# Nanobody design against a Microviridae nonstructural protein

The target was a nonstructural protein from Microviridae sp., or possibly one domain of it.

Target sequence: MKYNMFSIYDEKAKAYLPPFILPETGMAIRTFSDCINSRDHQFSKHPQDYTLFKIANFNDDNGHIDQEHQPIGNGIEYKNPEQEQYDEPQT

Starting nanobody (each chain numbered sequentially): EVQLVESGGGVVQPGGSLRLSCVASRISVSRNSMAWYRQTPGNQRDWLATILRSGRQYYADSVKGRFTVSRDNAKNTVYLQMNSLRPEDTALYYCRDPTQEYWGQGTLVTVSS

Predicted complex (target, then binder):
Amino acid sequence: MKYNMFSIYDEKAKAYLPPFILPETGMAIRTFSDCINSRDHQFSKHPQDYTLFKIANFNDDNGHIDQEHQPIGNGIEYKNPEQEQYDEPQT
Amino acid sequence: EVQLVESGGGVVQPGGSLRLSCVASRISVSRNSMAWYRQTPGNQRDWLATILRSGRQYYADSVKGRFTVSRDNAKNTVYLQMNSLRPEDTALYYCRDPTQEYWGQGTLVTVSS
Repeated sequence: MKYNMFSIYDEKAKAYLPPFILPETGMAIRTFSDCINSRDHQFSKHPQDYTLFKIANFNDDNGHIDQEHQPIGNGIEYKNPEQEQYDEPQT
Repeated sequence: EVQLVESGGGVVQPGGSLRLSCVASRISVSRNSMAWYRQTPGNQRDWLATILRSGRQYYADSVKGRFTVSRDNAKNTVYLQMNSLRPEDTALYYCRDPTQEYWGQGTLVTVSS
């Protein structure tokens, strides 16, 4: 069976956050979207700065990791417009 | 019943250019992320470039500076402009939404002298 490995790329820091493993890409998207739309999460403050990547496959039959670097989506794509009014910066 | 049809492949000399097209049906290229991949015989498909729904573009290091992904929302089409082609770019090229499991037939690019 192959599992998917993901990471969040911080576009400002130009660095990948610690990776995580989930069975499906849809689960990673949902988790990332929840973080983007959570008012207490750092991702929600600057959603455009965070990009979900798939970074590898893990094969549990032989323990091999196959690198695969591909972007899945940027945080701005998952931000709910109606929730953006909370804690807006003042001009 | 999403359909993605790749075209524009052909034979080109090293240093040449090609533009690949991916015409989408029943999916909007402006509302979905779209990506290009390539495959050589006996190998897994390699990711090359992605244009996200936001318009952000990402490239694999092997093609950065040579390939450009773009889209035409009016034609519901995604493009891959390939410049400075090398023999190692010879492959079958595919487009798709990275969150879908569907692969089309692809379009063949051959770079040889």

All structures and outcomes here were computed, and none was confirmed by experiment.

## Step 1: leucine 52 to phenylalanine, tyrosine 58 to phenylalanine, threonine 99 to tyrosine

This triple mutant was predicted to bind worse than the starting nanobody, the first incumbent. In the nanobody's CDR2 loop, Leu52 had rested on the target's Gly73 and Asn74, while Tyr58 hydrogen-bonded to target Glu11 and Thr51 and lay against Phe53 and Pro71. Thr99, in CDR3, had only grazed the target. The variant had no reliable pose, so the lost hydroxyl at 58 could not be separated from the added bulk elsewhere.

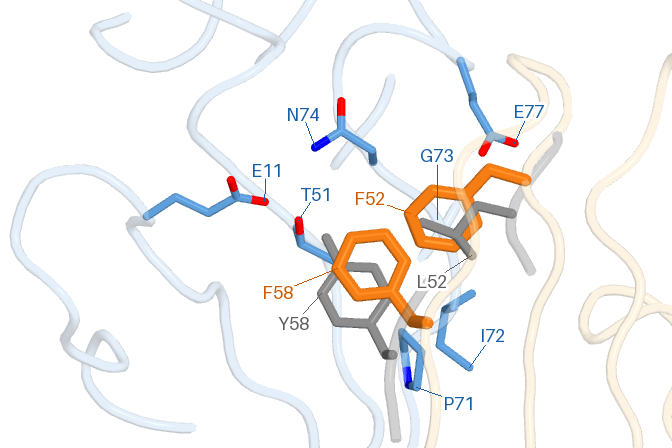
Leucine 52 and tyrosine 58 to phenylalanine, with old side chains gray, new ones orange, and target residues including Glu11, Thr51 and Gly73 blue. Dashes in these pictures mark polar contacts in a single prediction; the text goes by what most predictions agree on, which may be fewer bonds.

## Step 2: arginine 56 to threonine

Threonine at this CDR2 position was inferior by the score. Arg56 had hydrogen-bonded to the backbone of target Gln48 and leaned on Asn74. The mutant could not be placed with confidence, but a short, branched side chain may have lacked the reach for these contacts.

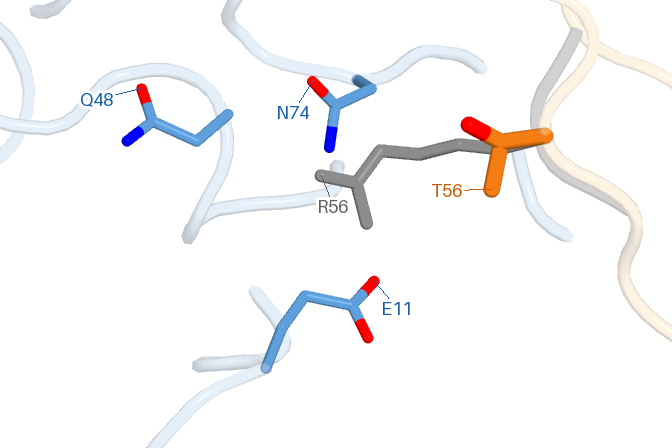
Arginine 56 to threonine, laid onto the earlier pose near target Glu11, Gln48 and Asn74.

## Step 3: arginine 53 to lysine, arginine 56 to glutamine, tyrosine 58 to arginine

These three CDR2 mutations left predicted binding about unchanged, and the incumbent stayed. Lys53 still touched target Glu77 but lost arginine's salt bridge. Gln56 kept the contact with target Asn74 without the bond to Gln48, so arginine was dispensable in this combination. Arg58 gave up tyrosine's hydrogen bonds and its packing on target Thr51 and Phe53, kept Pro71, and formed a salt bridge with Glu11 that may have offset the losses.

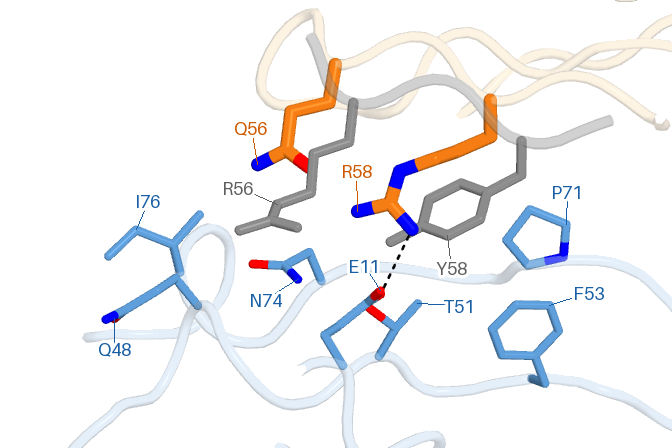
Tyrosine 58 to arginine and arginine 56 to glutamine, with target Glu11, Pro71 and Asn74.

## Step 4: tyrosine 58 to proline

The proline variant was predicted to bind worse, and its placement was uncertain. Proline could neither replace tyrosine's hydrogen bonds nor span the target's Thr51, Phe53 and Pro71. Its rigid ring may also have distorted the nanobody's backbone.

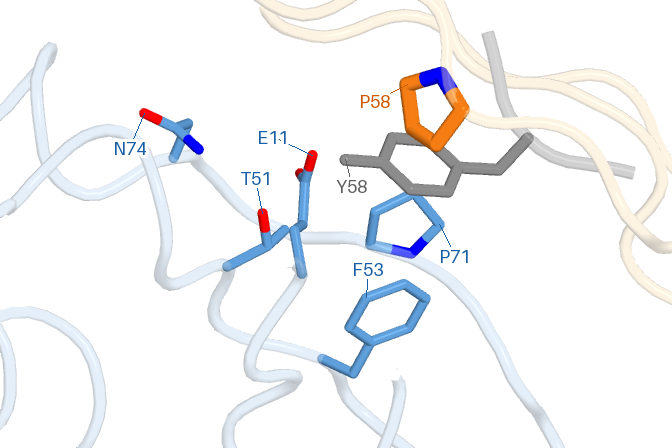
Tyrosine 58 to proline, beside target Glu11, Thr51, Phe53 and Pro71.

## Step 5: threonine 50 to leucine, tyrosine 58 to phenylalanine, threonine 99 to aspartate

By the score, this combination was inferior to the incumbent. Thr50 of CDR2 had sat against target Pro71, where leucine may have been too large. Position 58 again lost its hydroxyl, and Asp99 brought a charge near the target's nonpolar Ile29 and Ile72. With no dependable pose, any of the three could have been responsible.

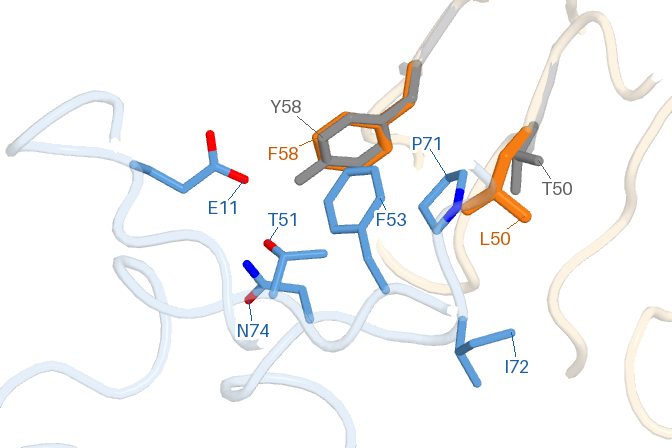
Tyrosine 58 to phenylalanine and threonine 50 to leucine, laid onto the earlier pose near target Glu11, Phe53 and Pro71.

## Step 6: leucine 52 to aspartate, tyrosine 58 to phenylalanine, proline 98 to isoleucine

Predicted binding was worse with these mutations, and no convincing complex emerged. Aspartate put a charge where leucine had covered target Gly73 and Asn74, possibly too near the acidic Glu77. Pro98, in CDR3, had only brushed target Pro71. Phe58 had now appeared in three inferior variants, but never alone, so its own effect remained unknown.

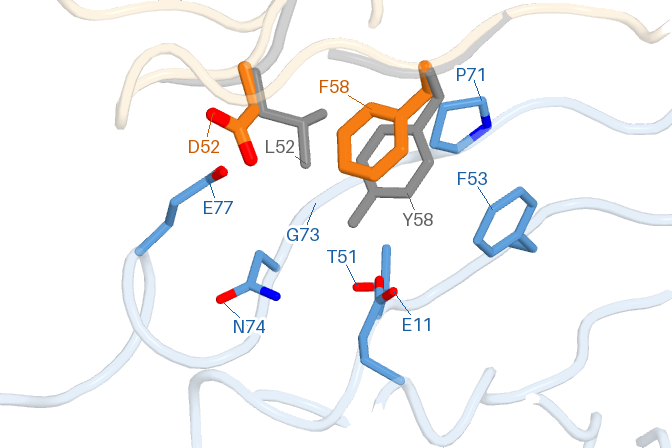
Tyrosine 58 to phenylalanine and leucine 52 to aspartate, laid onto the earlier pose near target Glu11, Gly73 and Glu77.

## Step 7: serine 54 to glycine, arginine 56 to leucine, tyrosine 58 to isoleucine

This CDR2 variant was inferior by the score and had no trustworthy pose. Ser54 had held target Glu77 through both backbone and side-chain hydrogen bonds. All three replacements removed side-chain hydrogen bonding, which plausibly left the target's Glu77, Gln48, Glu11 and Thr51 short of partners.

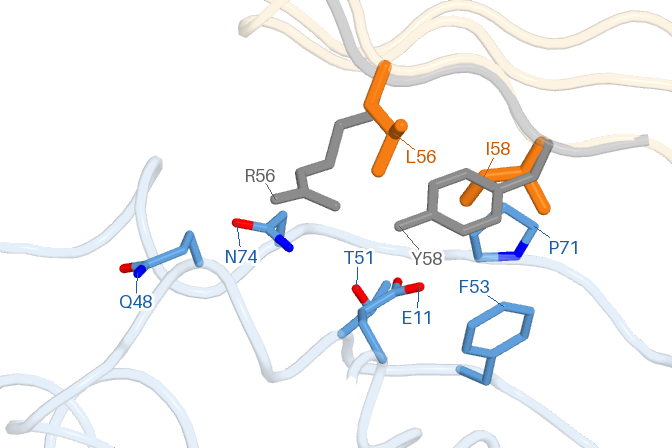
Tyrosine 58 to isoleucine and arginine 56 to leucine, laid onto the earlier pose near target Glu11, Gln48 and Thr51.

## Step 8: asparagine 32 to threonine

This CDR1 mutation made no real difference by the score and was not kept. Neither side chain touched the target consistently. A salt bridge appeared between nanobody Arg96 and target Glu68, without an evident benefit.

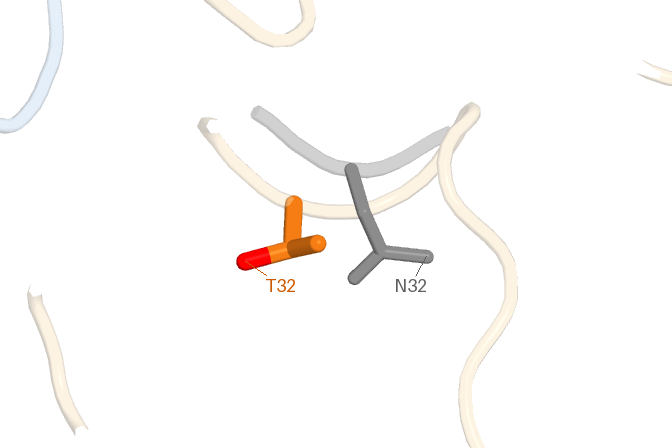
Asparagine 32 to threonine, with no target residue close enough to draw.

## Step 9: glutamine 57 to leucine, tyrosine 58 to tryptophan, proline 98 to alanine

Together these mutations were predicted to bind better, and the variant became the incumbent. Trp58 lost tyrosine's hydrogen bonds but kept the packing on target Thr51, Phe53 and Pro71 and extended it to Tyr9. A broader ring plausibly suited this largely nonpolar patch of strand residues. Ala98 settled against target Gln70, while position 57 made no lasting contact before or after.

Nanobody Arg56 traded its bond to target Gln48 for a salt bridge with Glu11, and nanobody Arg53 lost its salt bridge with target Glu77. The nanobody's Arg96 paired with target Glu68, though close to the like-charged Lys54. No single mutation could be credited.

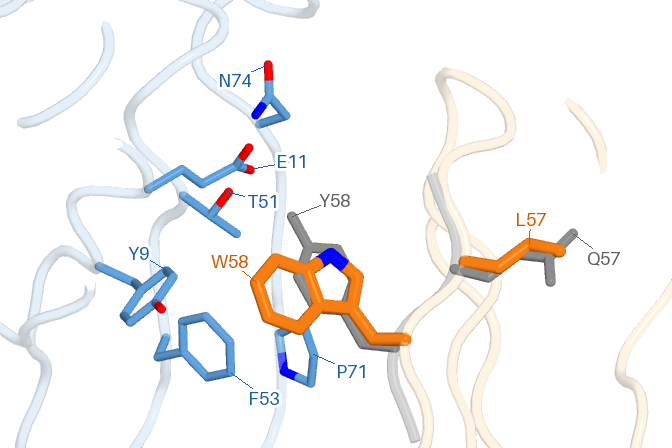
Tyrosine 58 to tryptophan and glutamine 57 to leucine, with target Tyr9, Thr51, Phe53 and Pro71.

## Step 10: serine 33 to alanine

Alanine at this CDR1 position was superior by the score and was carried forward. Serine had hydrogen-bonded to the backbone of target Ile72, and alanine packed against that residue instead. Nanobody Thr50 also gained a hydrogen bond to target Gln70. A small nonpolar group apparently fitted better here than a hydroxyl, which is costly to strip of water.

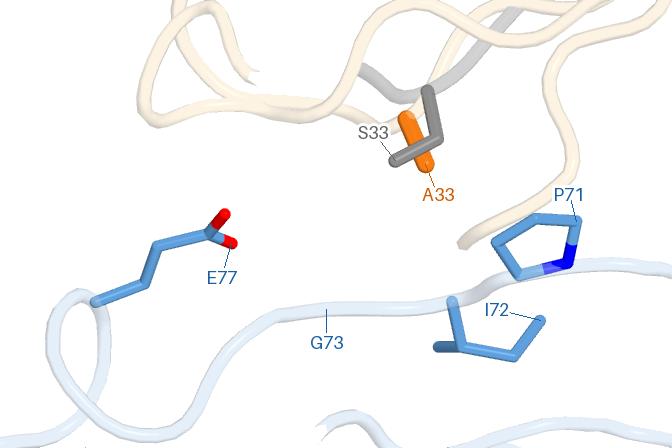
Serine 33 to alanine, near target Pro71, Ile72 and Gly73.

## Step 11: threonine 50 to phenylalanine, arginine 53 to asparagine, arginine 56 to lysine

The triple mutant was predicted to bind far worse than the new incumbent. Phenylalanine could not make Thr50's hydrogen bond to target Gln70 and may have crowded Pro71. Asn53 shortened a side chain that had lain on target Glu77, while Lys56 kept the charge that had paired with target Glu11. The pose was too uncertain to settle the cause.

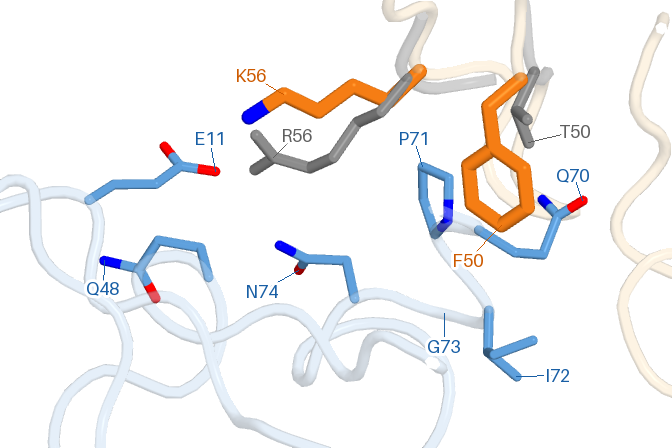
Arginine 56 to lysine and threonine 50 to phenylalanine, laid onto the earlier pose near target Glu11, Gln70 and Pro71.

## Step 12: alanine 33 to methionine, threonine 50 to serine, arginine 56 to glycine

These mutations were far inferior by the score and yielded no credible pose. Methionine may have overfilled the space beside target Ile72, and serine lacked threonine's methyl group for packing on target Pro71. Glycine removed the side chain that had reached the target's Glu11 and Asn74.

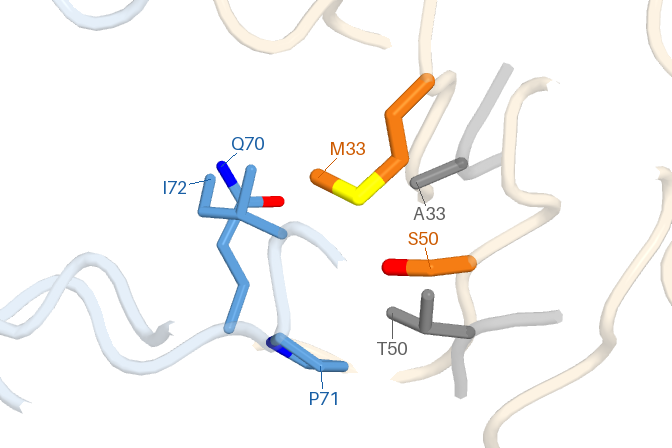
Alanine 33 to methionine and threonine 50 to serine, with target Gln70, Pro71 and Ile72.

## Step 13: threonine 99 to tyrosine

Tested alone, this CDR3 mutation was predicted to bind worse. Threonine had only skimmed the target's Thr25, Ile29 and Ile72, whereas tyrosine packed against Gly26 and the helical Ile29. The firmer contact did not explain the decline.

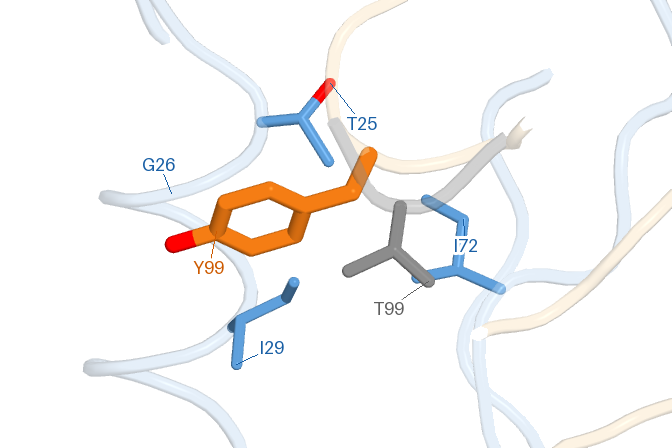
Threonine 99 to tyrosine, near target Thr25, Gly26, Ile29 and Ile72.

## Step 14: leucine 52 to lysine

By the score, lysine here was far inferior. Leucine had covered the target strand from Pro71 to Asn74. The mutant adopted a different pose, with Lys52 hydrogen-bonding to the backbone of target Ile76 and Lys79 and forming a salt bridge with Glu84. The original site probably could not accommodate a buried charge, and the new polar contacts did not compensate.

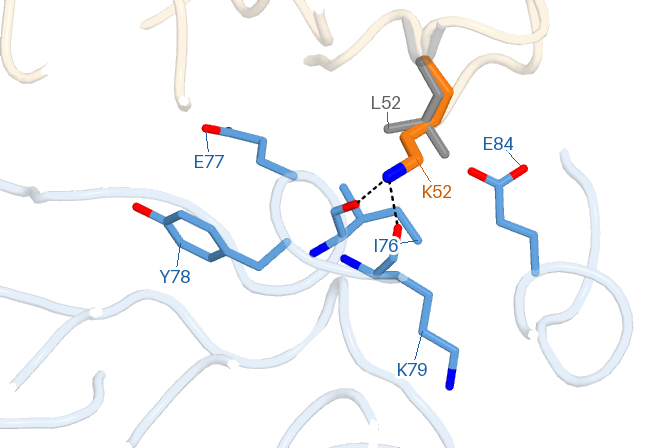
Leucine 52 to lysine, with the old nanobody laid onto the new pose near target Ile76, Lys79 and Glu84.

## Step 15: arginine 56 to tyrosine, tryptophan 58 to lysine, glutamate 101 to serine

Predicted binding was far worse for this set, and the nanobody found no reliable position. Lysine removed the ring that had covered target Tyr9, Thr51, Phe53 and Pro71, a plausible major loss. The mutations also replaced Arg56, which had paired with target Glu11, and CDR3's Glu101, which had hydrogen-bonded to target Thr25.

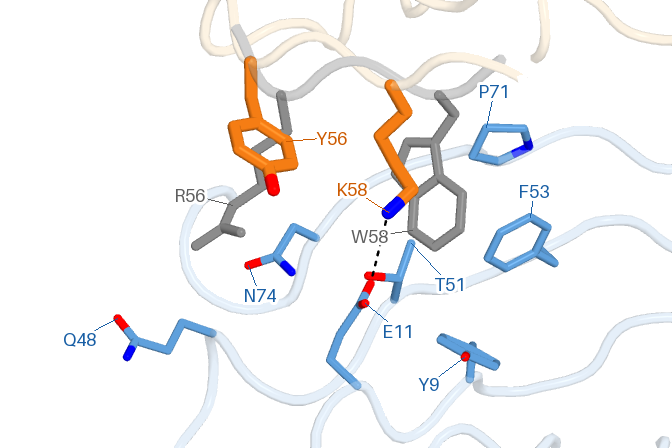
Tryptophan 58 to lysine and arginine 56 to tyrosine, with target Tyr9, Glu11, Phe53 and Pro71.

## Step 16: glutamate 101 to aspartate

The aspartate variant was predicted to bind better and replaced the incumbent. The shorter side chain lost the hydrogen bond to target Thr25 and made no regular contact of its own. Nanobody Arg56 also lost its salt bridge with target Glu11. These contacts did not explain the gain, though they suggested that neither bond was essential.

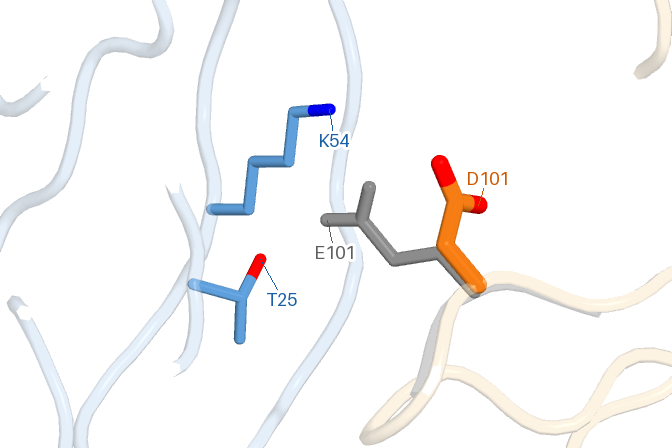
Glutamate 101 to aspartate, with target Thr25 and Lys54.

## Step 17: leucine 52 to phenylalanine, serine 54 to tryptophan, arginine 96 to threonine

This variant was far inferior by the score, and its pose shifted. Phe52 touched target Thr51, Pro71 and Gly73 but lost Ile72 and Asn74. Trp54 lay on target Asn74 and Ile76, abandoning serine's hydrogen bonds to Glu77. In CDR3, Thr96 kept neither of arginine's bonds to target Glu68 and Gln70. Nanobody Ala33, Thr50 and Arg53 also lost interactions, suggesting that the interface had slipped out of register.

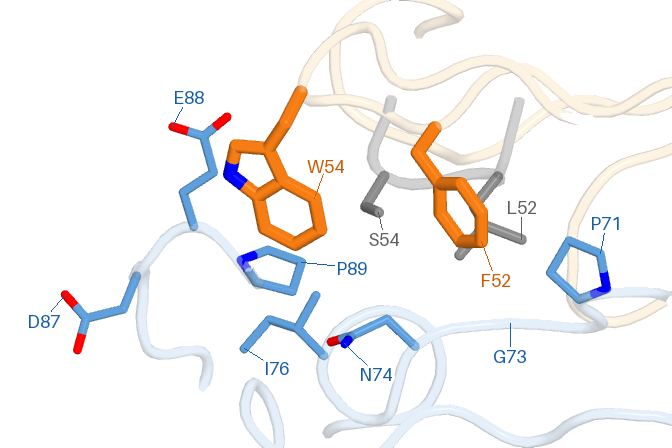
Leucine 52 to phenylalanine and serine 54 to tryptophan, near target Pro71, Gly73, Asn74 and Ile76.

## Step 18: serine 28 to isoleucine

Isoleucine was predicted to bind about as well as serine, so the incumbent remained. This CDR1 position made no sustained contact with the target in either form.

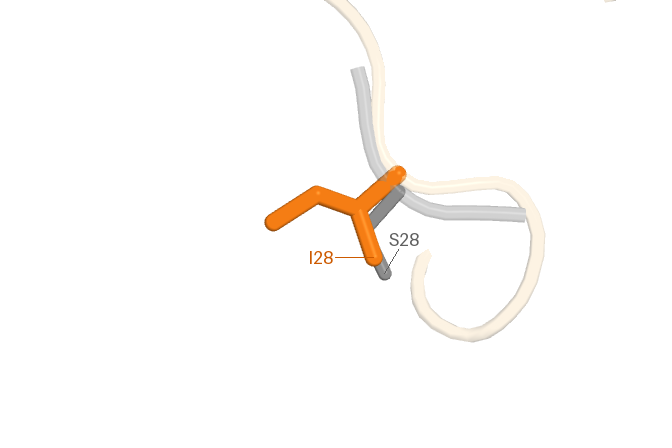
Serine 28 to isoleucine, with no target residue within drawing range.

## Step 19: alanine 33 to arginine, arginine 53 to proline, arginine 56 to asparagine

With these mutations the nanobody was predicted to bind far worse, and in a different pose. Arg33, probably too large for alanine's place on target Ile72, met Glu77 and Pro81 instead. Pro53 lost arginine's hold on target Glu77, and Asn56 left target Asn74, only grazing Glu84.

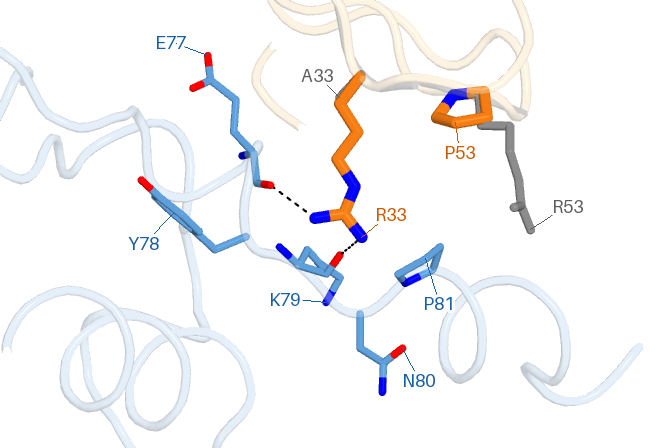
Alanine 33 to arginine and arginine 53 to proline, with the old nanobody laid onto the new pose near target Glu77 and Pro81.

## The final design

The best design was the incumbent from step 16, carrying Ala33, Leu57, Trp58, Ala98 and Asp101. It was predicted to bind far better than the starting nanobody, with a confidently modelled interface.

Final sequence: EVQLVESGGGVVQPGGSLRLSCVASRISVSRNAMAWYRQTPGNQRDWLATILRSGRLWYADSVKGRFTVSRDNAKNTVYLQMNSLRPEDTALYYCRDATQDYWGQGTLVTVSS

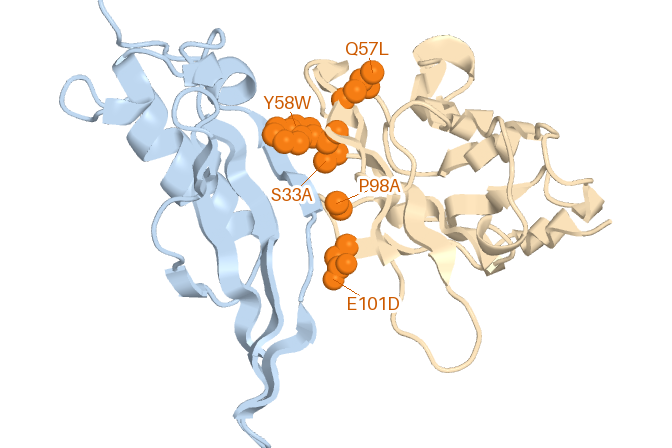
The final complex, with the target pale blue, the nanobody pale orange and side chains that differ from the start as orange spheres.

## What the target wants from a binder

The predictions favored close coverage of the target strand from Gln70 to Asn74, mainly by CDR2. Single mutations supported a small nonpolar residue at nanobody position 33, leucine over lysine at 52, and arginine over threonine at 56. Tryptophan at 58, spanning target Tyr9, Thr51, Phe53 and Pro71, was favored as part of a combination.

The best model also held target Glu77 with nanobody Arg53 and Ser54, target Gln70 with hydrogen bonds from nanobody Tyr37, Thr50 and Arg96, and target Glu68 with that same arginine. The nanobody's framework Trp47 and CDR3 Ala98 added packing. Aspartate was preferred to glutamate at 101, for no evident reason.

The predictions argued against a charge at nanobody position 52, proline at 58 and tyrosine at 99. Larger side chains at 33, 50 and 54 appeared only in inferior combinations and so warranted caution. An extra hydrogen bond or salt bridge was, by itself, a poor guide to predicted binding.